Client: The target is 30S ribosomal protein S17 from an unclassified Candidatus Micrarchaeota.

Target sequence: MGPFEKGEKAKVNKCEDRNCPVHGSLRTRGAILEGVVVSTKPKSTAVIQLDYYRKVKKYDRLEKRRGRLSVHVPACMVAVVGDRITVMECRKVSKTKSHVLLQKGKG

Starting minibinder: PSEYIRKMMEVMRRARRLAREIGVDESEAVKQALGAFIEQGGKSPEEAIRRARETLEEIKRRRSQ

Structure prediction before any mutation:
């Protein structure tokens, strides 16, 4: 069944997460990041691994480093450990989250 | 906790500006700066940006060879 014709069922298909960039009021802006989900244990949250580099002056080379970032998972989306996801900066959603899941990448 | 996120957002803003200044992709710059910020425990946006600049300039130099 395609989009409902303004019936009651259209409302029940709608995500009620205020922090959903599609169905709520969360504005997203800025850079898009990719990361791999390493934990989904926190409620409405995915913890992703970011890979970045640090210049090591002693050897004049780049070292690959890893960090973790907590991102908001909208109620209408599901993140699974191992998923490669795309996230975008948004307003402060919680004490530890300023990014929201946009889409799952190829994975 | 809320100071950590405010500093993180500052890092992201400065990283986007840095990307435009040195001519690199904004997403790459933000990733490097966030990594540096997280590695140091979220204490200094200035240090995160300094490290990100060094890394990004080195990456850019190697890609132009």
């Amino acid at each position: 069944m395609g989009p409902f014709e303004k019936g009651e069922k259209a409302k029940v298909n709608k995500c009620e997460d205020r922090n959903c960039p599609v169905h709520g009021s969360l504005r997203t802006r800025g850079a898009i990041l990719e990361g791999v989900v390493v934990s989904t244990k926190p409620k409405s949250t995915a913890v992703i691994q970011l890979d970045y580099y640090r210049k090591v002056k002693k050897y004049d080379r780049l070292e690959k480093r890893r960090g973790r970032l907590s991102v908001h998972v909208p109620a209408c989306m599901v993140a699974v450990v191992g998923d490669r996801i795309t996230v975008m900066e948004c307003r402060k959603v919680s004490k530890t989250k300023s990014h929201v899941l946009l889409q799952k990448g190829k994975g | 906790p809320s100071e950590y996120i405010r500093k993180m957002m500052e890092v992201m803003r400065r990283a986007r500006r840095l990307a435009r200044e040195i001519g690199v992709d904004e997403s790459e710059a933000v990733k490097q700066a966030l990594g540096a910020f997280i590695e140091q425990g979220g204490k200094s946006p200035e240090e995160a940006i300094r490290r990100a600049r060094e890394t990004l300039e080195e990456i850019k130099r190697r890609r132009s060879q």

Consultant: Every structure and every shift in binding discussed here is a prediction, not a measurement.

Client: Binder I59, in helix 3, rests against target L62. Suppose someone swaps in I59V. Would that be an upgrade for binding?

Consultant: No, a predicted downgrade. The mutant has no reliable placement on the target. Valine is one carbon smaller, so it may reach L62 less well.

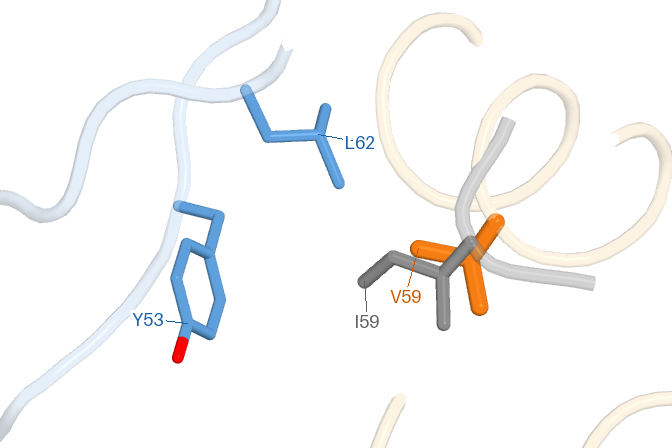
I59V beside target Y53 and L62, with the old side chain gray, the new one orange and target residues blue. The close-ups each come from a single predicted structure, whose polar contacts are dashed; the discussion ignores those that don't recur across predictions.

Client: At that same contact with target L62, might I59R be expected to bind more poorly?

Consultant: Yes, far poorer binding is expected, and no convincing complex emerges. A charged side chain probably suits this hydrophobic spot badly.

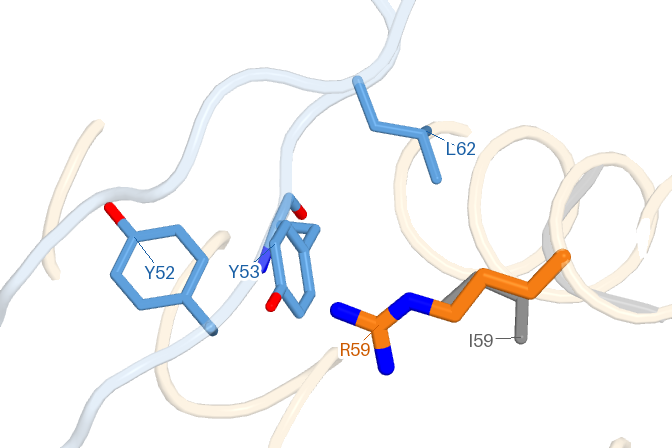
I59R overlaid on the working design's pose, with target Y52, Y53 and L62.

Client: In helix 1, binder M8 touches target L69, while binder R16 forms a salt bridge with target E89 near the positive R29. Is M8F with R16Q an upgrade?

Consultant: No, a large predicted downgrade, with the binding geometry uncertain. A rigid ring may fit worse than flexible methionine, and glutamine cannot form the salt bridge. Either could be responsible.

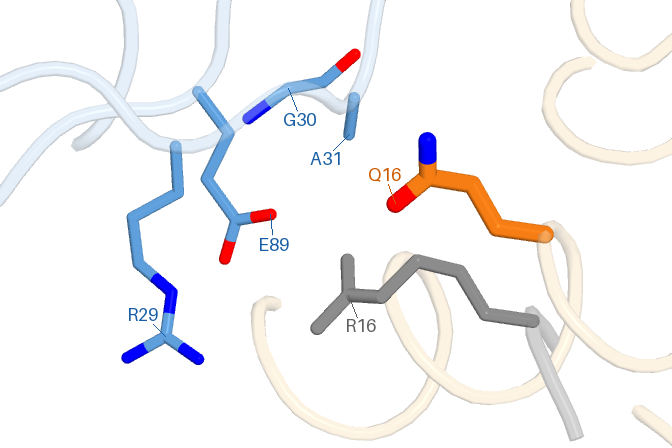
R16Q with target R29, G30, A31 and E89.

Client: R16M also replaces that partner of target E89, and G35K replaces a helix 2 glycine whose backbone hydrogen-bonds to target Y52. Characterise their joint outcome.

Consultant: Severely impaired binding is predicted, without a dependable pose. The salt bridge may be missed, or lysine may crowd a place where glycine lets the helix approach closely.

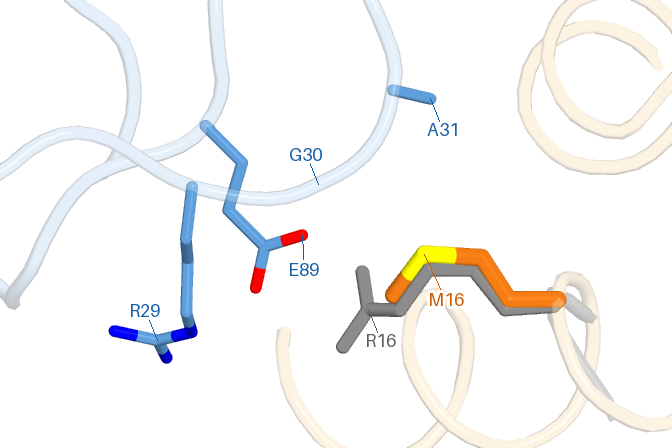
R16M overlaid on the working design's pose, with target R29, G30, A31 and E89.

Client: Binder Q32, in helix 2, touches target Y52 and hydrogen-bonds to the Y53 backbone. Binder R51, in helix 3, lies near the similarly charged target R54. With Q32W and R51T, is binding tightened or loosened?

Consultant: Greatly loosened, by the look of the prediction. The new contacts are unclear. I suspect bulky tryptophan cannot reproduce the backbone bond, though R51T may contribute.

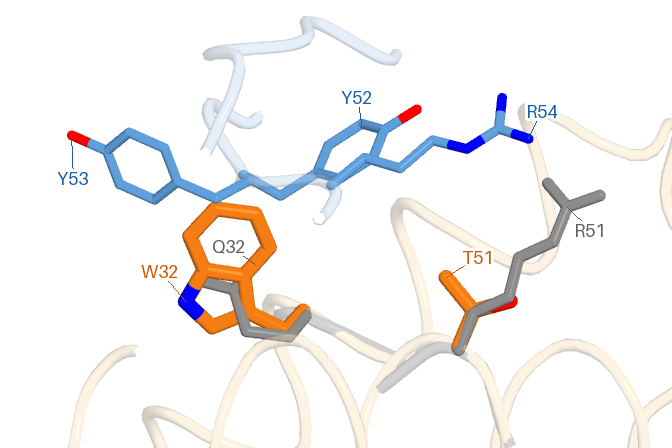
Q32W and R51T overlaid on the working design's pose, with target Y52, Y53 and R54.

Client: Binder R62, late in helix 3, hydrogen-bonds to the backbone of target D60. Is the R62V mutant a stronger binder than the working design?

Consultant: No, it is modelled as equivalent and is not kept. Valine makes no lasting target contact, suggesting that this bond is dispensable.

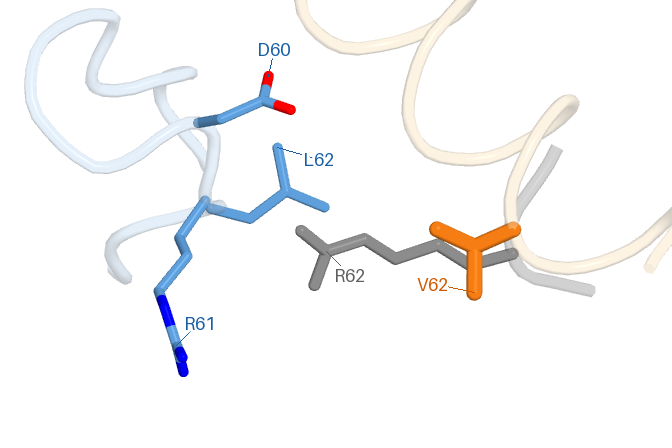
R62V with target D60, R61 and L62.

Client: Binder E39, in helix 2, hydrogen-bonds to target Y52 and forms salt bridges with R54 and R65. Suppose someone swaps in E39S, plus R62E at the contact with target D60. Would that be an upgrade?

Consultant: No, a computed downgrade, with no trustworthy bound arrangement. Serine may be too small to replace glutamate's contacts, or target D60 may repel the new E62.

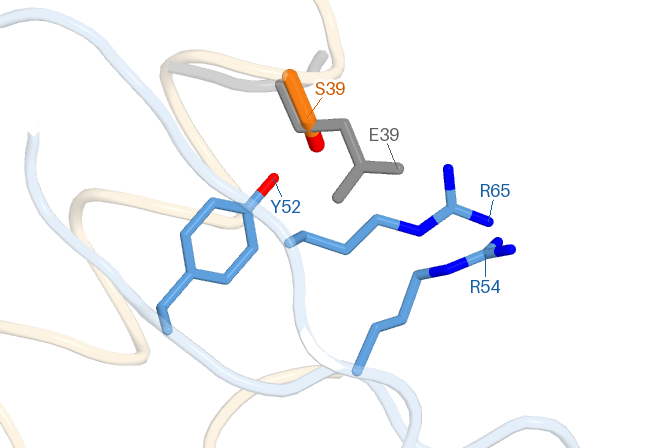
E39S with target Y52, R54 and R65.

Client: Binder E58, in helix 3, forms a salt bridge with target K55, touches L62 and sits near the negative D60. Might E58D bind more poorly?

Consultant: No; predicted binding is similar, and the starting sequence remains the working design. Aspartate touches target K55 and L62, still near D60, but loses the salt bridge. A new one between binder R62 and target D60 may compensate.

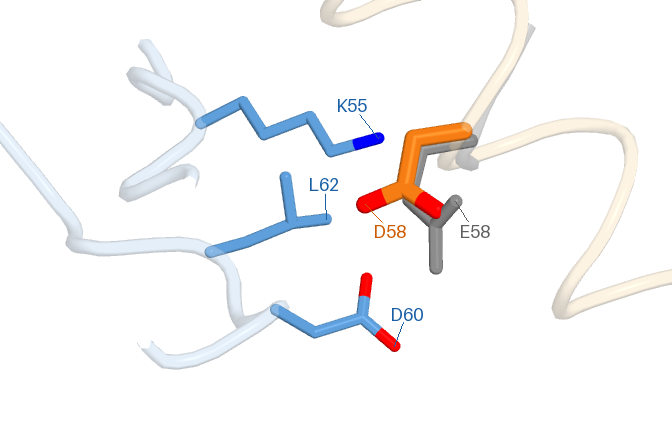
E58D with target K55, D60 and L62.

Client: Back at binder I59, against target L62, is I59L an upgrade?

Consultant: No, more of a sidegrade in the prediction, so isoleucine stays. Leucine preserves the contact. Taken with valine and arginine, this suggests the position needs a hydrophobic side chain of sufficient size.

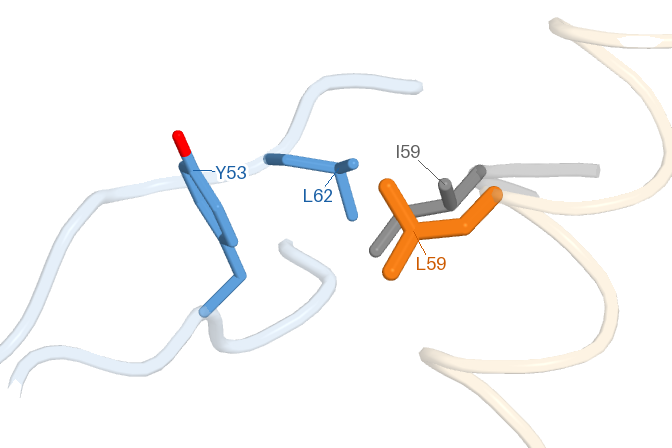
I59L with target Y53 and L62.

Client: Characterise the outcome of Q32N, which shortens the binder glutamine touching target Y52 and bonding to the Y53 backbone.

Consultant: Improved binding is predicted, and this becomes the working design. Asparagine keeps the backbone bond but leaves Y52. Binder T55 loses its bond to target Y53 and gains contact with R54, while binder I59 now meets Y53. The shorter amide may let helix 3 settle more favorably.

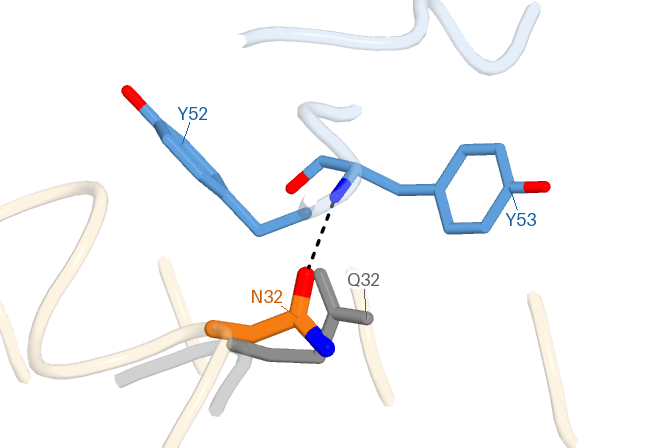
Q32N with target Y52 and Y53.

Client: Binder S2, in the opening loop, hydrogen-bonds to the backbone of target K95. Binder K31, in helix 2, touches target D51 and bonds to its backbone. With S2D and K31R, is binding tightened or loosened?

Consultant: Tightened, going by the prediction, and both changes carry forward. D2 forms a salt bridge with target K92, and R31 keeps the D51 contacts while spreading across target L50 and Y52. Binder M9 also reaches target S98, and binder R62 reaches target R61. Charge pairing, arginine's broad end group or both could explain the gain.

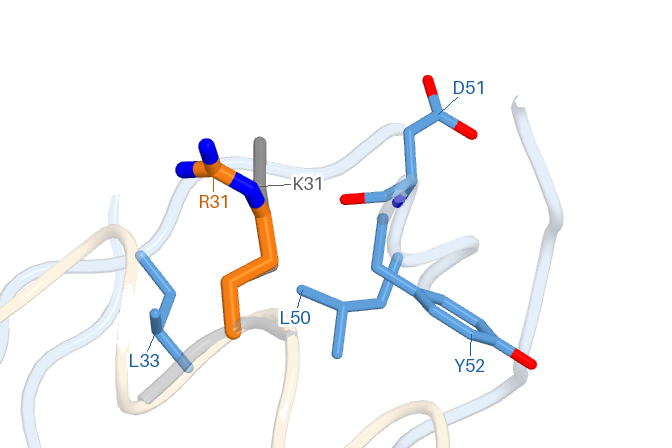
K31R with target L33, L50, D51 and Y52.

Client: R31N replaces that arginine lying across target L50, D51 and Y52, and R51L removes the positive charge near target R54. Is this mutant stronger than the working design?

Consultant: No, it is predicted to be weaker. N31 retains only the backbone bond, while L51 touches target R54. Among other shifts, binder I5 loses target K97. Reduced packing at position 31 is a plausible cause, though it is not isolated.

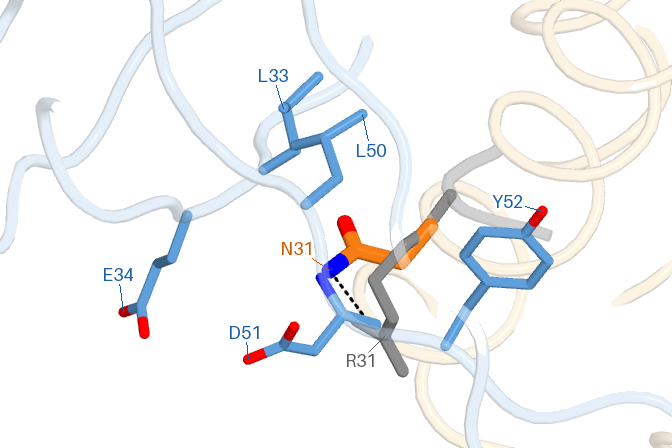
R31N with target L33, E34, L50, D51 and Y52.

Client: In helix 1, binder I5 nestles among target K92, K95, T96, K97 and S98, while binder I22 has no persistent target contact. Suppose someone swaps in I5E and I22V. Would that be an upgrade?

Consultant: No, a large modelled downgrade. E5 touches target T96 and K97 and bonds to the S98 backbone, and binder V30 and R31 lose some packing. This lysine-rich loop may favor a nonpolar partner, since lysines have long hydrocarbon stems. I22V could also disturb the binder itself.

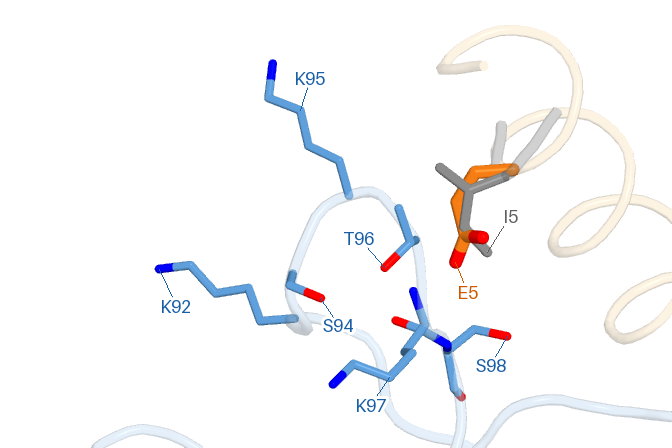
I5E with target K92 and S94 through S98.

Client: Binder P1, at the chain's tip, only grazes target K95, and binder R20, in helix 1, has no regular target partner. Might P1S with R20K bind more poorly?

Consultant: No; it is expected to bind better, and both changes join the working design. S1 still just brushes K95 and K20 finds no partner, so the contacts do not explain the gain.

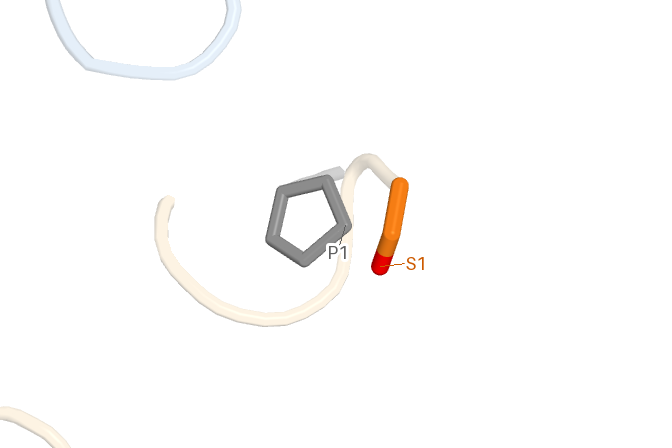
P1S, with no target residue near enough to draw.

Client: Binder I5 sits against the target loop from K92 to S98, and binder R62 touches target L62 and bonds to the D60 backbone. Is I5E with R62E an upgrade?

Consultant: No, a steep predicted downgrade. E5 holds only target T96, and E62 keeps L62 but loses the backbone bond. Lost loop packing is again a likely cause, possibly compounded by R62E.

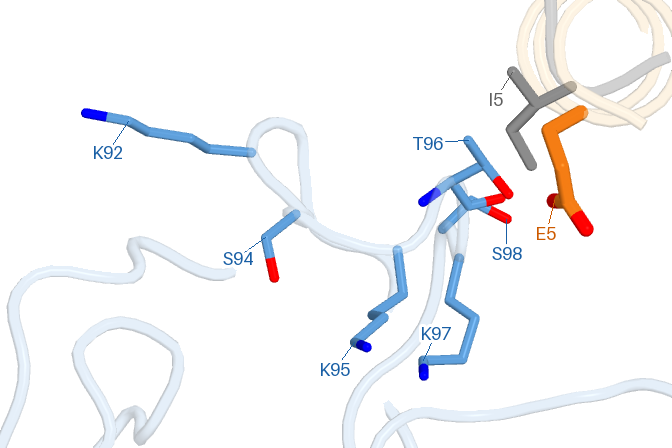
I5E beside target K92, S94, K95, T96, K97 and S98.

Client: Binder E39 bonds to target Y52, R54 and R65, and binder R51 lies near that same R54. Characterise the outcome of E39V with R51L.

Consultant: Essentially unchanged binding is predicted, so neither is adopted. V39 leans on target Y52, L51 has no stable contact, binder I38 gains target G67 and R68, and binder R31 bonds to the backbone of target E34. These contacts, or reduced repulsion from R54, may offset the lost salt bridges.

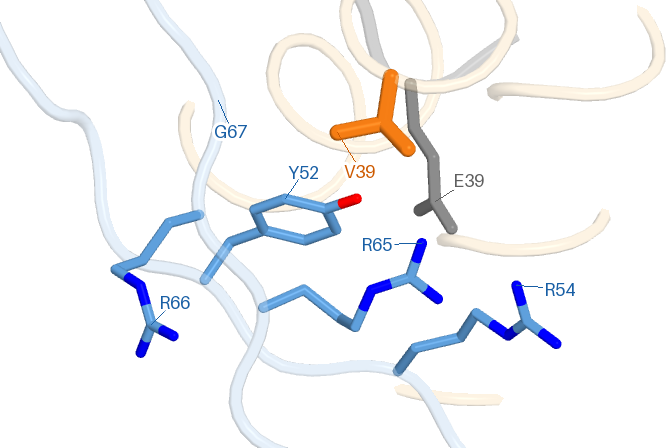
E39V with target Y52, R54, R65, R66 and G67.

Client: Binder L34, in helix 2, lies against target L50 and L69. With L34K, is binding tightened or loosened?

Consultant: Sharply loosened, according to the prediction, and the mutant cannot be placed with confidence. Burying a charge between leucines probably costs lysine its surrounding water without offering a partner in return.

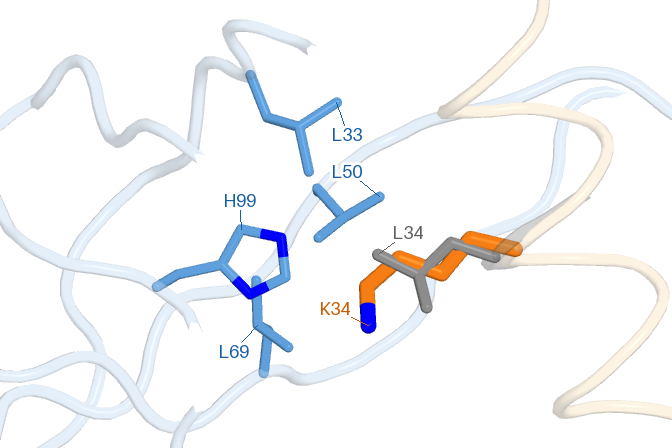
L34K with target L33, L50, L69 and H99.

Client: Take I5E, at the contact with the target's K92 to S98 loop, with R51I, near target R54. Is this mutant stronger than the working design?

Consultant: No, it is computed to be far weaker. I51 touches target R54, but E5 only skims the loop, and binder M9 and R31 lose contacts. Every mutant containing I5E fares much worse, which points to that change, although it never appears alone.

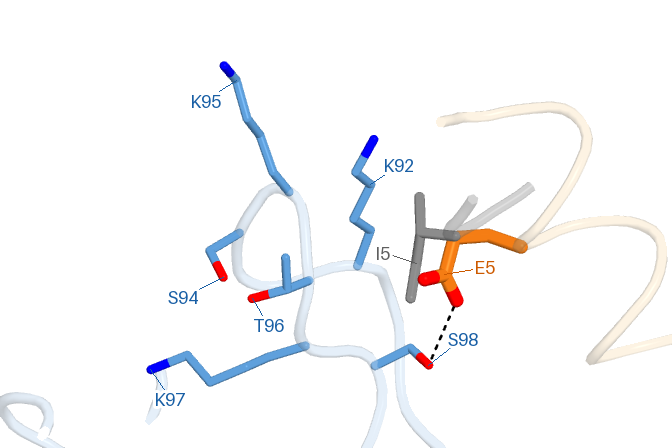
I5E alongside target K92 and the stretch from S94 to S98.

Client: Which design is best overall?

Consultant: The working design carrying P1S, S2D, R20K, K31R and Q32N. It is predicted to bind far better than the start, with a confidently modelled interface.

Its sequence: SDEYIRKMMEVMRRARRLAKEIGVDESEAVRNALGAFIEQGGKSPEEAIRRARETLEEIKRRRSQ

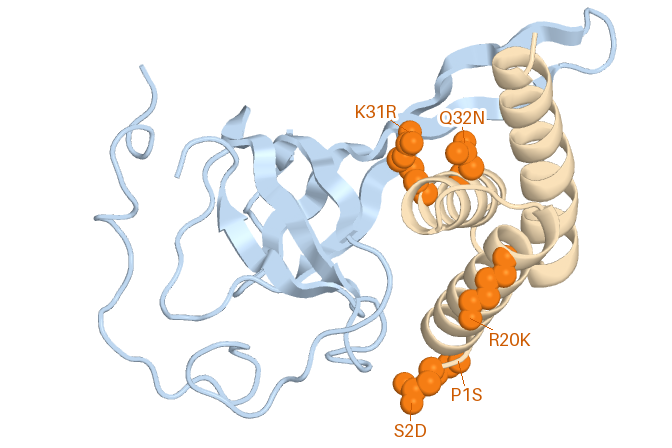
The whole final complex, with the target pale blue, the binder pale orange and side chains that differ from the start as orange spheres.

Client: What does this target want from a binder?

Consultant: The predictions favor hydrophobic anchors on all three helices: I5 against the target's K92 to S98 loop, L34 against target L50 and L69, and isoleucine or leucine at 59 against target L62.

Around those, they favor polar groups that bond to the target's strand backbone: a short amide at 32 for Y53, and probably arginine at 31, which bonds to D51 and covers its neighbors. Aspartate at 2 pairs with target K92, though its benefit is not separated from that of R31. Binder S1 and K20 are favored together for no evident reason.

Binder M8, R16 and G35 seem worth keeping, on the evidence of paired changes only. There is more freedom in E58D, R62V, and E39V with R51L. The predictions disfavor a charge at the hydrophobic anchors, even an acid facing lysines, as well as a smaller side chain at 59 and probably a bulky one at 32.